# Shaping a nanobody against cellular retinoic acid binding protein 2

An aspartate in a loop of cellular retinoic acid binding protein 2 stood out at the site considered here. This acidic residue lay between two unlike surfaces, a hydrophobic patch built largely on a helix and a more polar stretch of strand. A series of nanobody variants was ranked against this site. All structures and outcomes were computed, so the effects on binding, however reasonable they seem, remain unmeasured predictions.

Target sequence: MPDFSGNWKIIRSENFEDLLKVLGVNVMLRKIAVAAASKPAVEIKQEGDTFYIKTSTTVRTTEINFKIGEEFEEQTVDGRPCKSLVKWESENKMVCEQRLLKGEGPKTSWTRELTNDGELVLTMTADDVVCTRVYIRE

Starting nanobody: QVQLQESGGGLVQPGGSLRLSCAASGFISNKYSMSWVRQAPGEGREWVSSISLSNGKTYYADSVKGRFTIARDNVKNTLYLLMDSLKSDDTAVYYCARGWSILYADSWGQGTQVTVSS

Modelled complex:
Amino acid sequence: MPDFSGNWKIIRSENFEDLLKVLGVNVMLRKIAVAAASKPAVEIKQEGDTFYIKTSTTVRTTEINFKIGEEFEEQTVDGRPCKSLVKWESENKMVCEQRLLKGEGPKTSWTRELTNDGELVLTMTADDVVCTRVYIRE
Amino acid sequence: QVQLQESGGGLVQPGGSLRLSCAASGFISNKYSMSWVRQAPGEGREWVSSISLSNGKTYYADSVKGRFTIARDNVKNTLYLLMDSLKSDDTAVYYCARGWSILYADSWGQGTQVTVSS
């Protein structure tokens, strides 16, 4: 079984600023967020279907704890509180659907996939915009 | 639910100074960020400044850098915007806002008018 555990170093990022734009983030804040996201610290701990994921940047630190198939609270990439539900799409790929706790906004989701080459591929989606970020173990 | 109330707006001449205050009616956890956003007549909202309460880091729009200072008084649970070297382009309603990150606000005050006129 693939194991997502580790400390992950980003090696590629596509469309992160476009994702923030769809979410309504103003241009100056988008530039700050893109710069901060260029070197995130990512830690994942997995025990079976139970996950802990910590992502740290200079502007934001998030920690989530979840079990596959059980709803949990987190925030969208721009910081809106939401309910999330993660399911396995395949042995190596999990998919998270999100719904906002309050208000309206773009529909968001994310996926995390382990590739055969040992890369972690994160996608984040807002409406029809997809951001792809790729990591390797440190 | 937190309620936010701005004060300190008014009429000032170009080159003048004002201090805006934003009082919060409840506790604001250090997990939040707070912001000032302004809206001039007939225009969309323009982000002005933010502070992350967890680490105290501050952010400013290019249009106000060097002229405006955001600060928080933890004892009084009050957010400030110190505005120096005011220009006519700074004329707007100024709103205080709170959110889980600097990228999005989930609570807004009702605003305070700042008018810079000679």
């Amino acid at each position: 079984m693939p194991d997502f555990s580790g400390n992950w170093k980003i090696i590629r990022s596509e469309n992160f600023e476009d994702l923030l734009k769809v979410l309504g983030v103003n241009v100056m804040l988008r530039k700050i967020a893109v710069a901060a996201a260029s070197k995130p610290a990512v830690e994942i701990k997995q025990e079976g279907d139970t996950f802990y994921i910590k992502t740290s940047t200079t502007v934001r630190t998030t920690e989530i704890n979840f079990k596959i198939g059980e709803e949990f609270e987190e925030q969208t990439v721009d910081g809106r509180p939401c309910k999330s539900l993660v399911k396995w799409e395949s042995e190596n790929k999990m998919v998270c659907e999100q719904r906002l706790l309050k208000g309206e906004g773009p529909k968001t989701s994310w996926t995390r996939e382990l590739t055969n080459d040992g890369e972690l591929v994160l996608t984040m989606t807002a409406d029809d915009v997809v951001c792809t970020r790729v990591y390797i173990r440190e | 639910q937190v309620q936010l109330q701005e004060s300190g707006g008014g009429l000032v001449q170009p080159g003048g100074s004002l201090r805006l205050s934003c009082a919060a009616s409840g506790f604001i956890s250090n997990k939040y960020s707070m912001s000032w956003v302004r809206q001039a007549p007939g225009e969309g909202r323009e982000w002005v400044s933010s502070i992350s309460l967890s680490n105290g880091k501050t952010y400013y729009a290019d249009s106000v850098k060097g002229r405006f200072t955001i600060a928080r008084d933890n004892v009084k649970n009050t957010l400030y915007l110190l505005m120096d070297s005011l220009k006519s382009d700074d004329t707007a309603v100024y709103y205080c806002a709170r959110g889980w990150s600097i990228l999005y606000a989930d609570s807004w005050g009702q605003g305070t008018q700042v008018t810079v006129s000679s």

Residues are numbered sequentially along each chain, not by an antibody scheme. In the starting nanobody, residues 100 to 104 of the third binding loop, CDR3, spanned both surfaces around the target's aspartate, D78. Binder Y59 in CDR2, with framework residues W47 and A61, covered more of the hydrophobic patch. Each variant was compared with the baseline, meaning the best design up to that point.

## CDR3 around the aspartate loop

The replacement Y104H greatly reduced predicted binding. The tyrosine had rested against target R80, whereas the histidine variant could not be placed reliably on the target. An electron-rich aromatic ring is a good partner for arginine, and the smaller, more polar imidazole was probably a poor substitute.

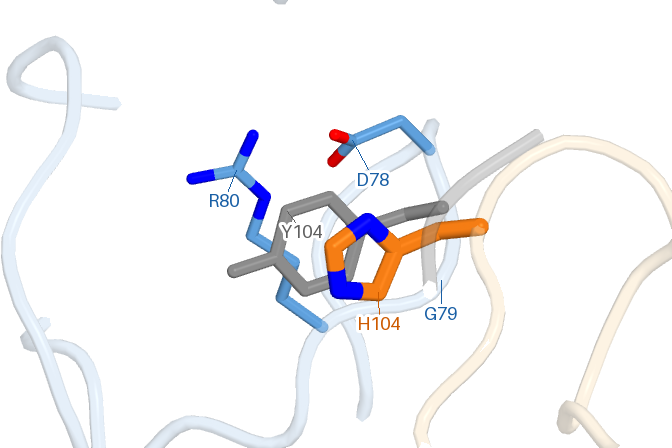
Y104H is shown near target D78, G79 and R80, with the old side chain gray, the new one orange and target residues blue. In every panel, a dashed line is a polar contact in that particular model; the discussion ignores those that don't recur across predictions.

With S101I, predicted affinity fell steeply. The serine had formed a hydrogen bond to the backbone of target D78, and no dependable binding mode emerged with isoleucine. Its side chain has no hydroxyl to make that bond, and its branched bulk may also have crowded the loop.

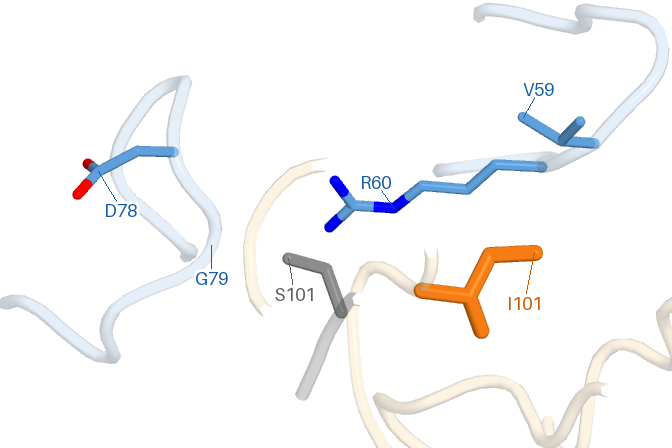
S101I is shown with target V59, R60, D78 and G79.

The pair I102M+Y104H came out far behind in the prediction. In the baseline, binder I102 had touched target L29 and binder Y104 had touched R80, but the variant's placement was uncertain. Since Y104H had been very damaging alone, little could be concluded about the methionine.

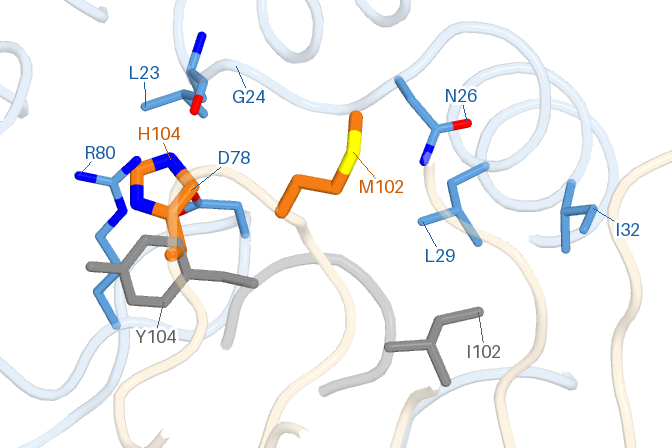
I102M+Y104H is laid onto the earlier design's pose, near target L29, I32, D78 and R80.

The modelled interface deteriorated sharply with L103V. Leucine had nestled among target V25, L29, A33 and D78, while valine yielded no trustworthy complex. Valine is also hydrophobic but is a carbon shorter and branches next to the backbone, so it probably could not reach into this pocket.

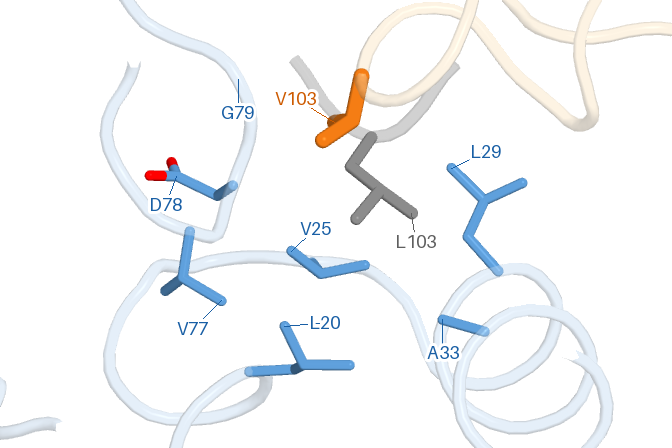
L103V is shown among target V25, L29, A33 and D78.

W100Y greatly improved predicted binding and was carried forward. Tryptophan had lain across target Q75, G79 and P81 on the strand surface, and tyrosine kept Q75 and P81 while giving up G79. The smaller, more polar ring may have sat more comfortably there, although the contacts alone did not explain the gain.

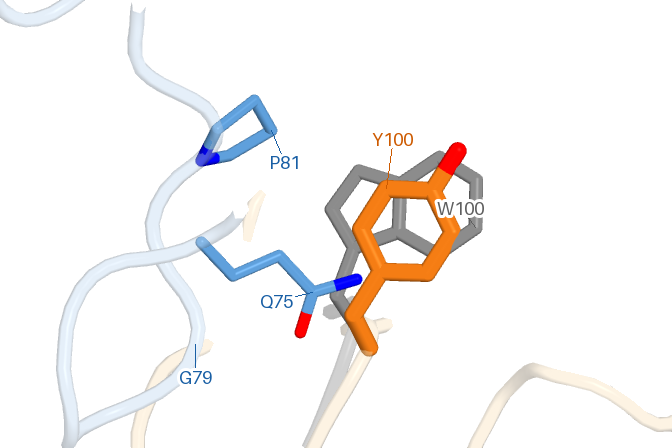
W100Y is shown against target Q75, G79 and P81.

On the baseline containing Y100, S101R caused a large fall in predicted affinity. Here the serine had touched target R60 as well as bonding to the D78 backbone, and the arginine variant found no convincing position. A long cationic side chain might seem suited to an aspartate, but the existing bond was to the backbone, and R60 could repel the added charge. Together with S101I, this suggested a space suited to a small hydrogen-bonding residue.

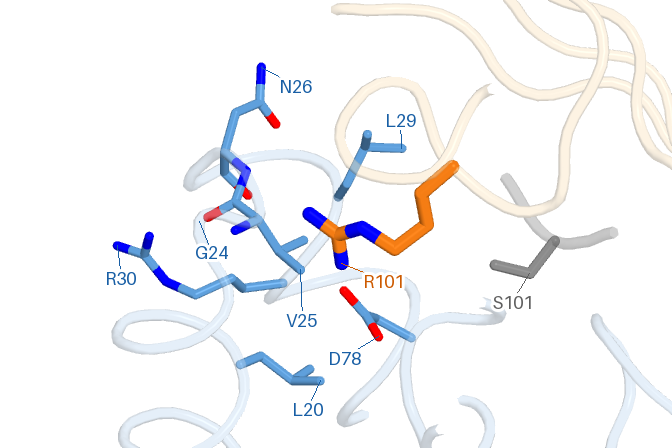
S101R is laid onto the earlier design's pose, near target V25, N26, L29 and D78.

Predicted binding was reduced by L103Y. Tyrosine retained the leucine's contacts with target V25, A33 and D78 but lost L29, and binder Y104 no longer touched D78. Fitting a hydroxyl-tipped ring into a mostly nonpolar pocket may have displaced CDR3.

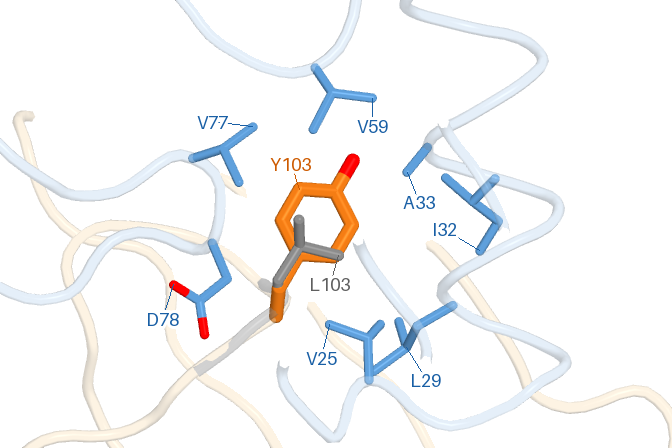
L103Y is shown with target V25, L29, A33 and D78.

Y104I left the variant far behind the baseline in the prediction. The tyrosine had lain against target D78 and R80, and without it the model settled on no reliable arrangement. As with histidine, the likely problem was the loss of a broad aromatic face beside the arginine, which aliphatic bulk could not replace.

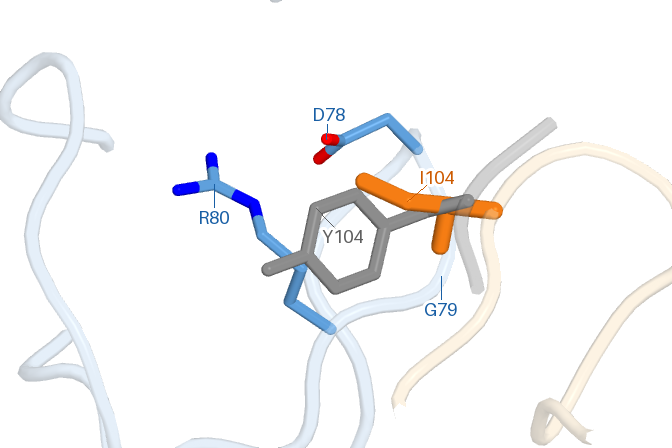
Y104I is shown beside target D78, G79 and R80.

## CDR2 and CDR3 on either side of target V59

Predicted affinity rose with K57H+L103F, and both replacements joined Y100 in the baseline. At CDR2 position 57, histidine only grazed target T58, as lysine had. Phenylalanine kept the leucine's contacts with V25, L29, A33 and D78 and also reached target V59, while binder W47 lost contact with I32. Fuller occupation of the pocket was a plausible cause, but neither replacement could be credited separately.

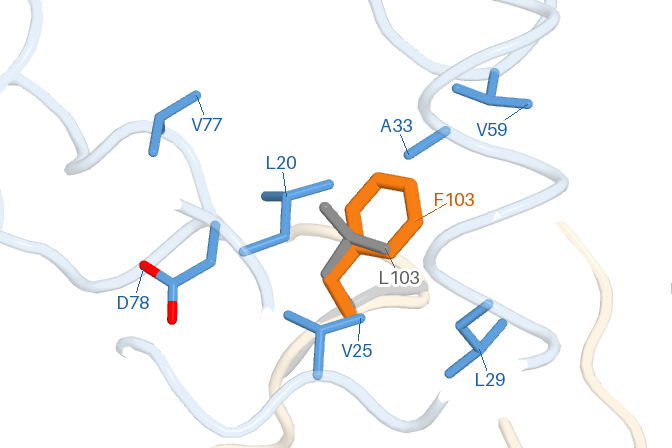
L103F is shown among target V25, L29, A33, V59 and D78.

The F103Y variant came out behind in the prediction. Its ring still met target V25, L29, A33 and D78 but no longer reached V59. The two side chains differ only by a hydroxyl, so this result, like L103Y, suggested that a polar tip was unwelcome in the pocket.

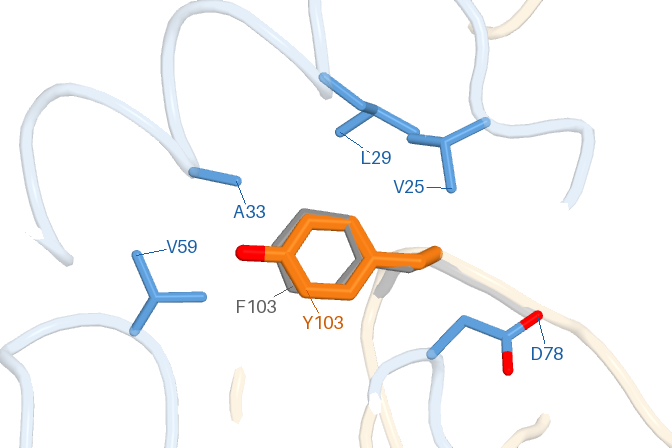
F103Y is shown with target V25, L29, A33, V59 and D78.

Together, N55T+Y104W reduced predicted binding. Threonine preserved the asparagine's hydrogen bond from CDR2 to the backbone of target T58, and tryptophan lay against R80 as tyrosine had. Elsewhere, binder W47 regained target I32, binder H57 settled against T58, and binder Y59 formed a hydrogen bond to the T58 backbone. These added contacts did not account for the decline, which could not be assigned to either replacement alone.

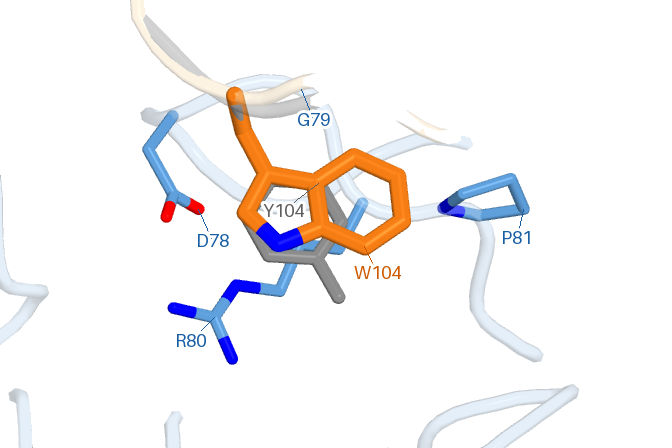
Y104W is shown near target D78, G79, R80 and P81.

With Y59M, the modelled interface deteriorated severely. Methionine touched target I32 and V59 just as the CDR2 tyrosine had, but the surrounding contacts changed. Binder W47 regained I32, while framework D62 lost target M28 and binder F103 lost target V59. The rigid ring may have braced neighbouring parts of the interface in a way that a flexible chain could not.

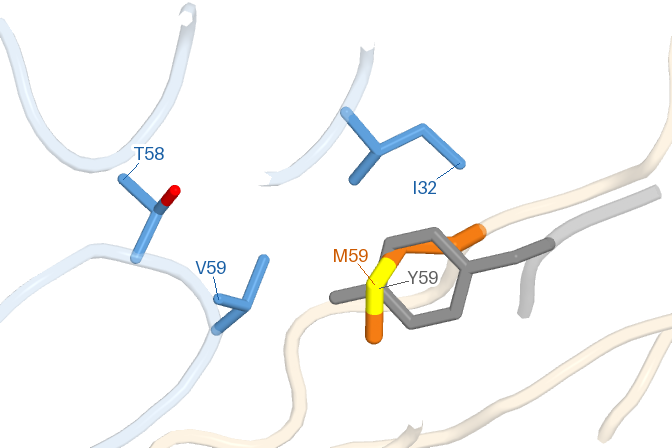
Binder Y59M is shown with target I32, T58 and V59.

A steep fall in predicted affinity followed F103M. Methionine kept target V25, A33 and D78 and reached L20, but it lost L29 and V59, and the nanobody shifted on the target. Hydrophobicity alone appeared insufficient, and the slender chain probably lacked the breadth with which leucine or phenylalanine filled the pocket.

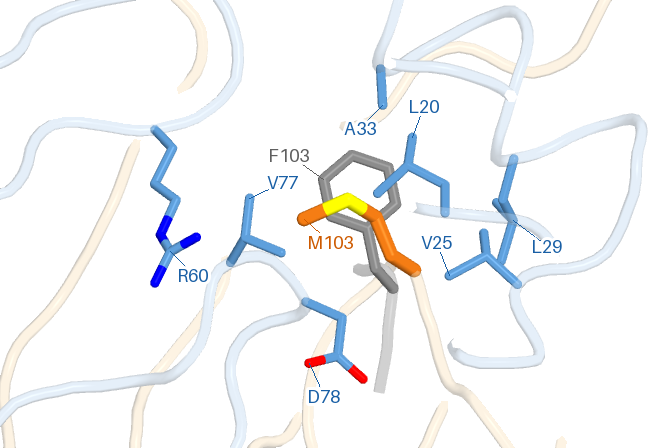
F103M is shown among target L20, V25, L29, A33 and D78.

S52I came out ahead in the prediction and entered the baseline. The CDR2 serine had made no persistent contact with the target, whereas isoleucine pressed against V59, and binder H57 now rested on target T58. The larger nonpolar side chain probably extended the hydrophobic interface over this target loop.

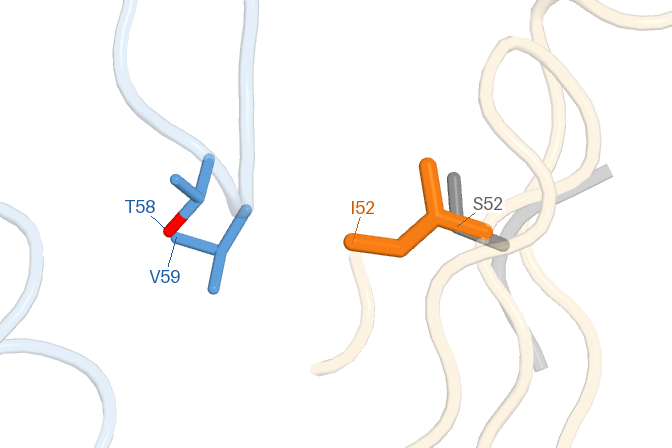
S52I is shown beside target T58 and V59.

Predicted binding was essentially unchanged by F103L, so the baseline kept phenylalanine. Leucine held target V25, L29, A33 and D78 and exchanged V59 for L20. With binder I52 now covering V59, the ring's contact there may have been dispensable. It was also possible that the earlier gain from K57H+L103F had owed something to the histidine.

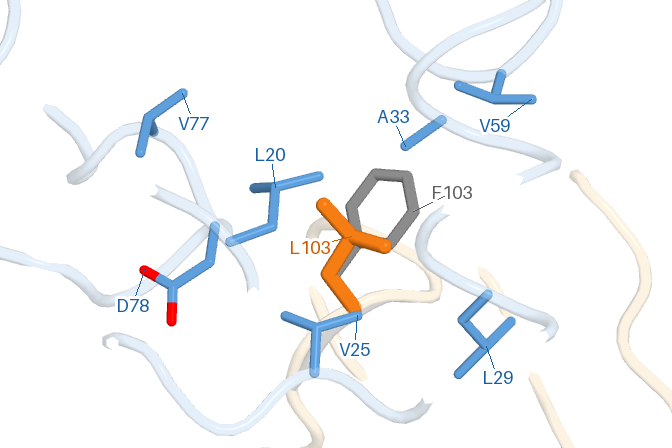
F103L is shown with target L20, V25, L29, A33, V59 and D78.

## The interface as a whole

The best design carried S52I+K57H+W100Y+L103F. It came out far ahead of the starting nanobody in the prediction, and its interface was modelled with confidence.

Best design: QVQLQESGGGLVQPGGSLRLSCAASGFISNKYSMSWVRQAPGEGREWVSSIILSNGHTYYADSVKGRFTIARDNVKNTLYLLMDSLKSDDTAVYYCARGYSIFYADSWGQGTQVTVSS

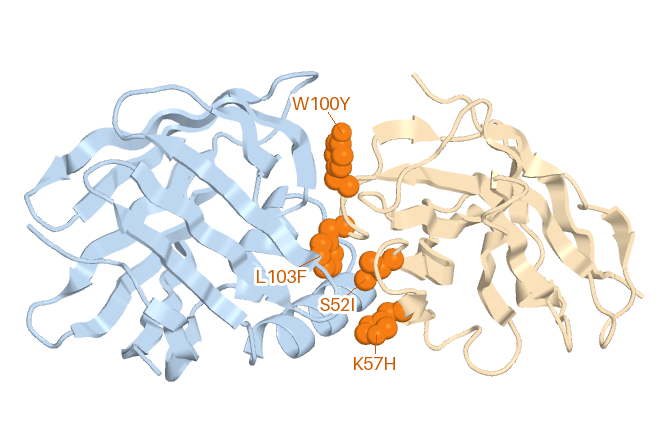
The whole final complex is shown with the target pale blue, the binder pale orange and the side chains that differ from the start as orange spheres.

The predictions favored a CDR3 matched to each surface around target D78. Binder position 103 was best served by phenylalanine or leucine, broad nonpolar side chains that reached target V25, L29 and A33, with binder I102 alongside. Serine at 101 supplied a compact hydrogen bond to the D78 backbone. Tyrosine was preferred both at 100, against target Q75 and P81, and at 104, against D78 and R80.

In CDR2, the predictions favored isoleucine at 52 against target V59 and tyrosine at 59 across target I32 and V59. Binder N55 and H57 formed hydrogen bonds to the T58 backbone, and framework W47, A61 and D62 covered the helix around target M28, although the separate contributions of these residues were not tested. The choices to avoid, as modelled, were a bulky residue at 101, a short, slender or polar-tipped one at 103, histidine or isoleucine at 104, and a flexible methionine in place of the ring at 59.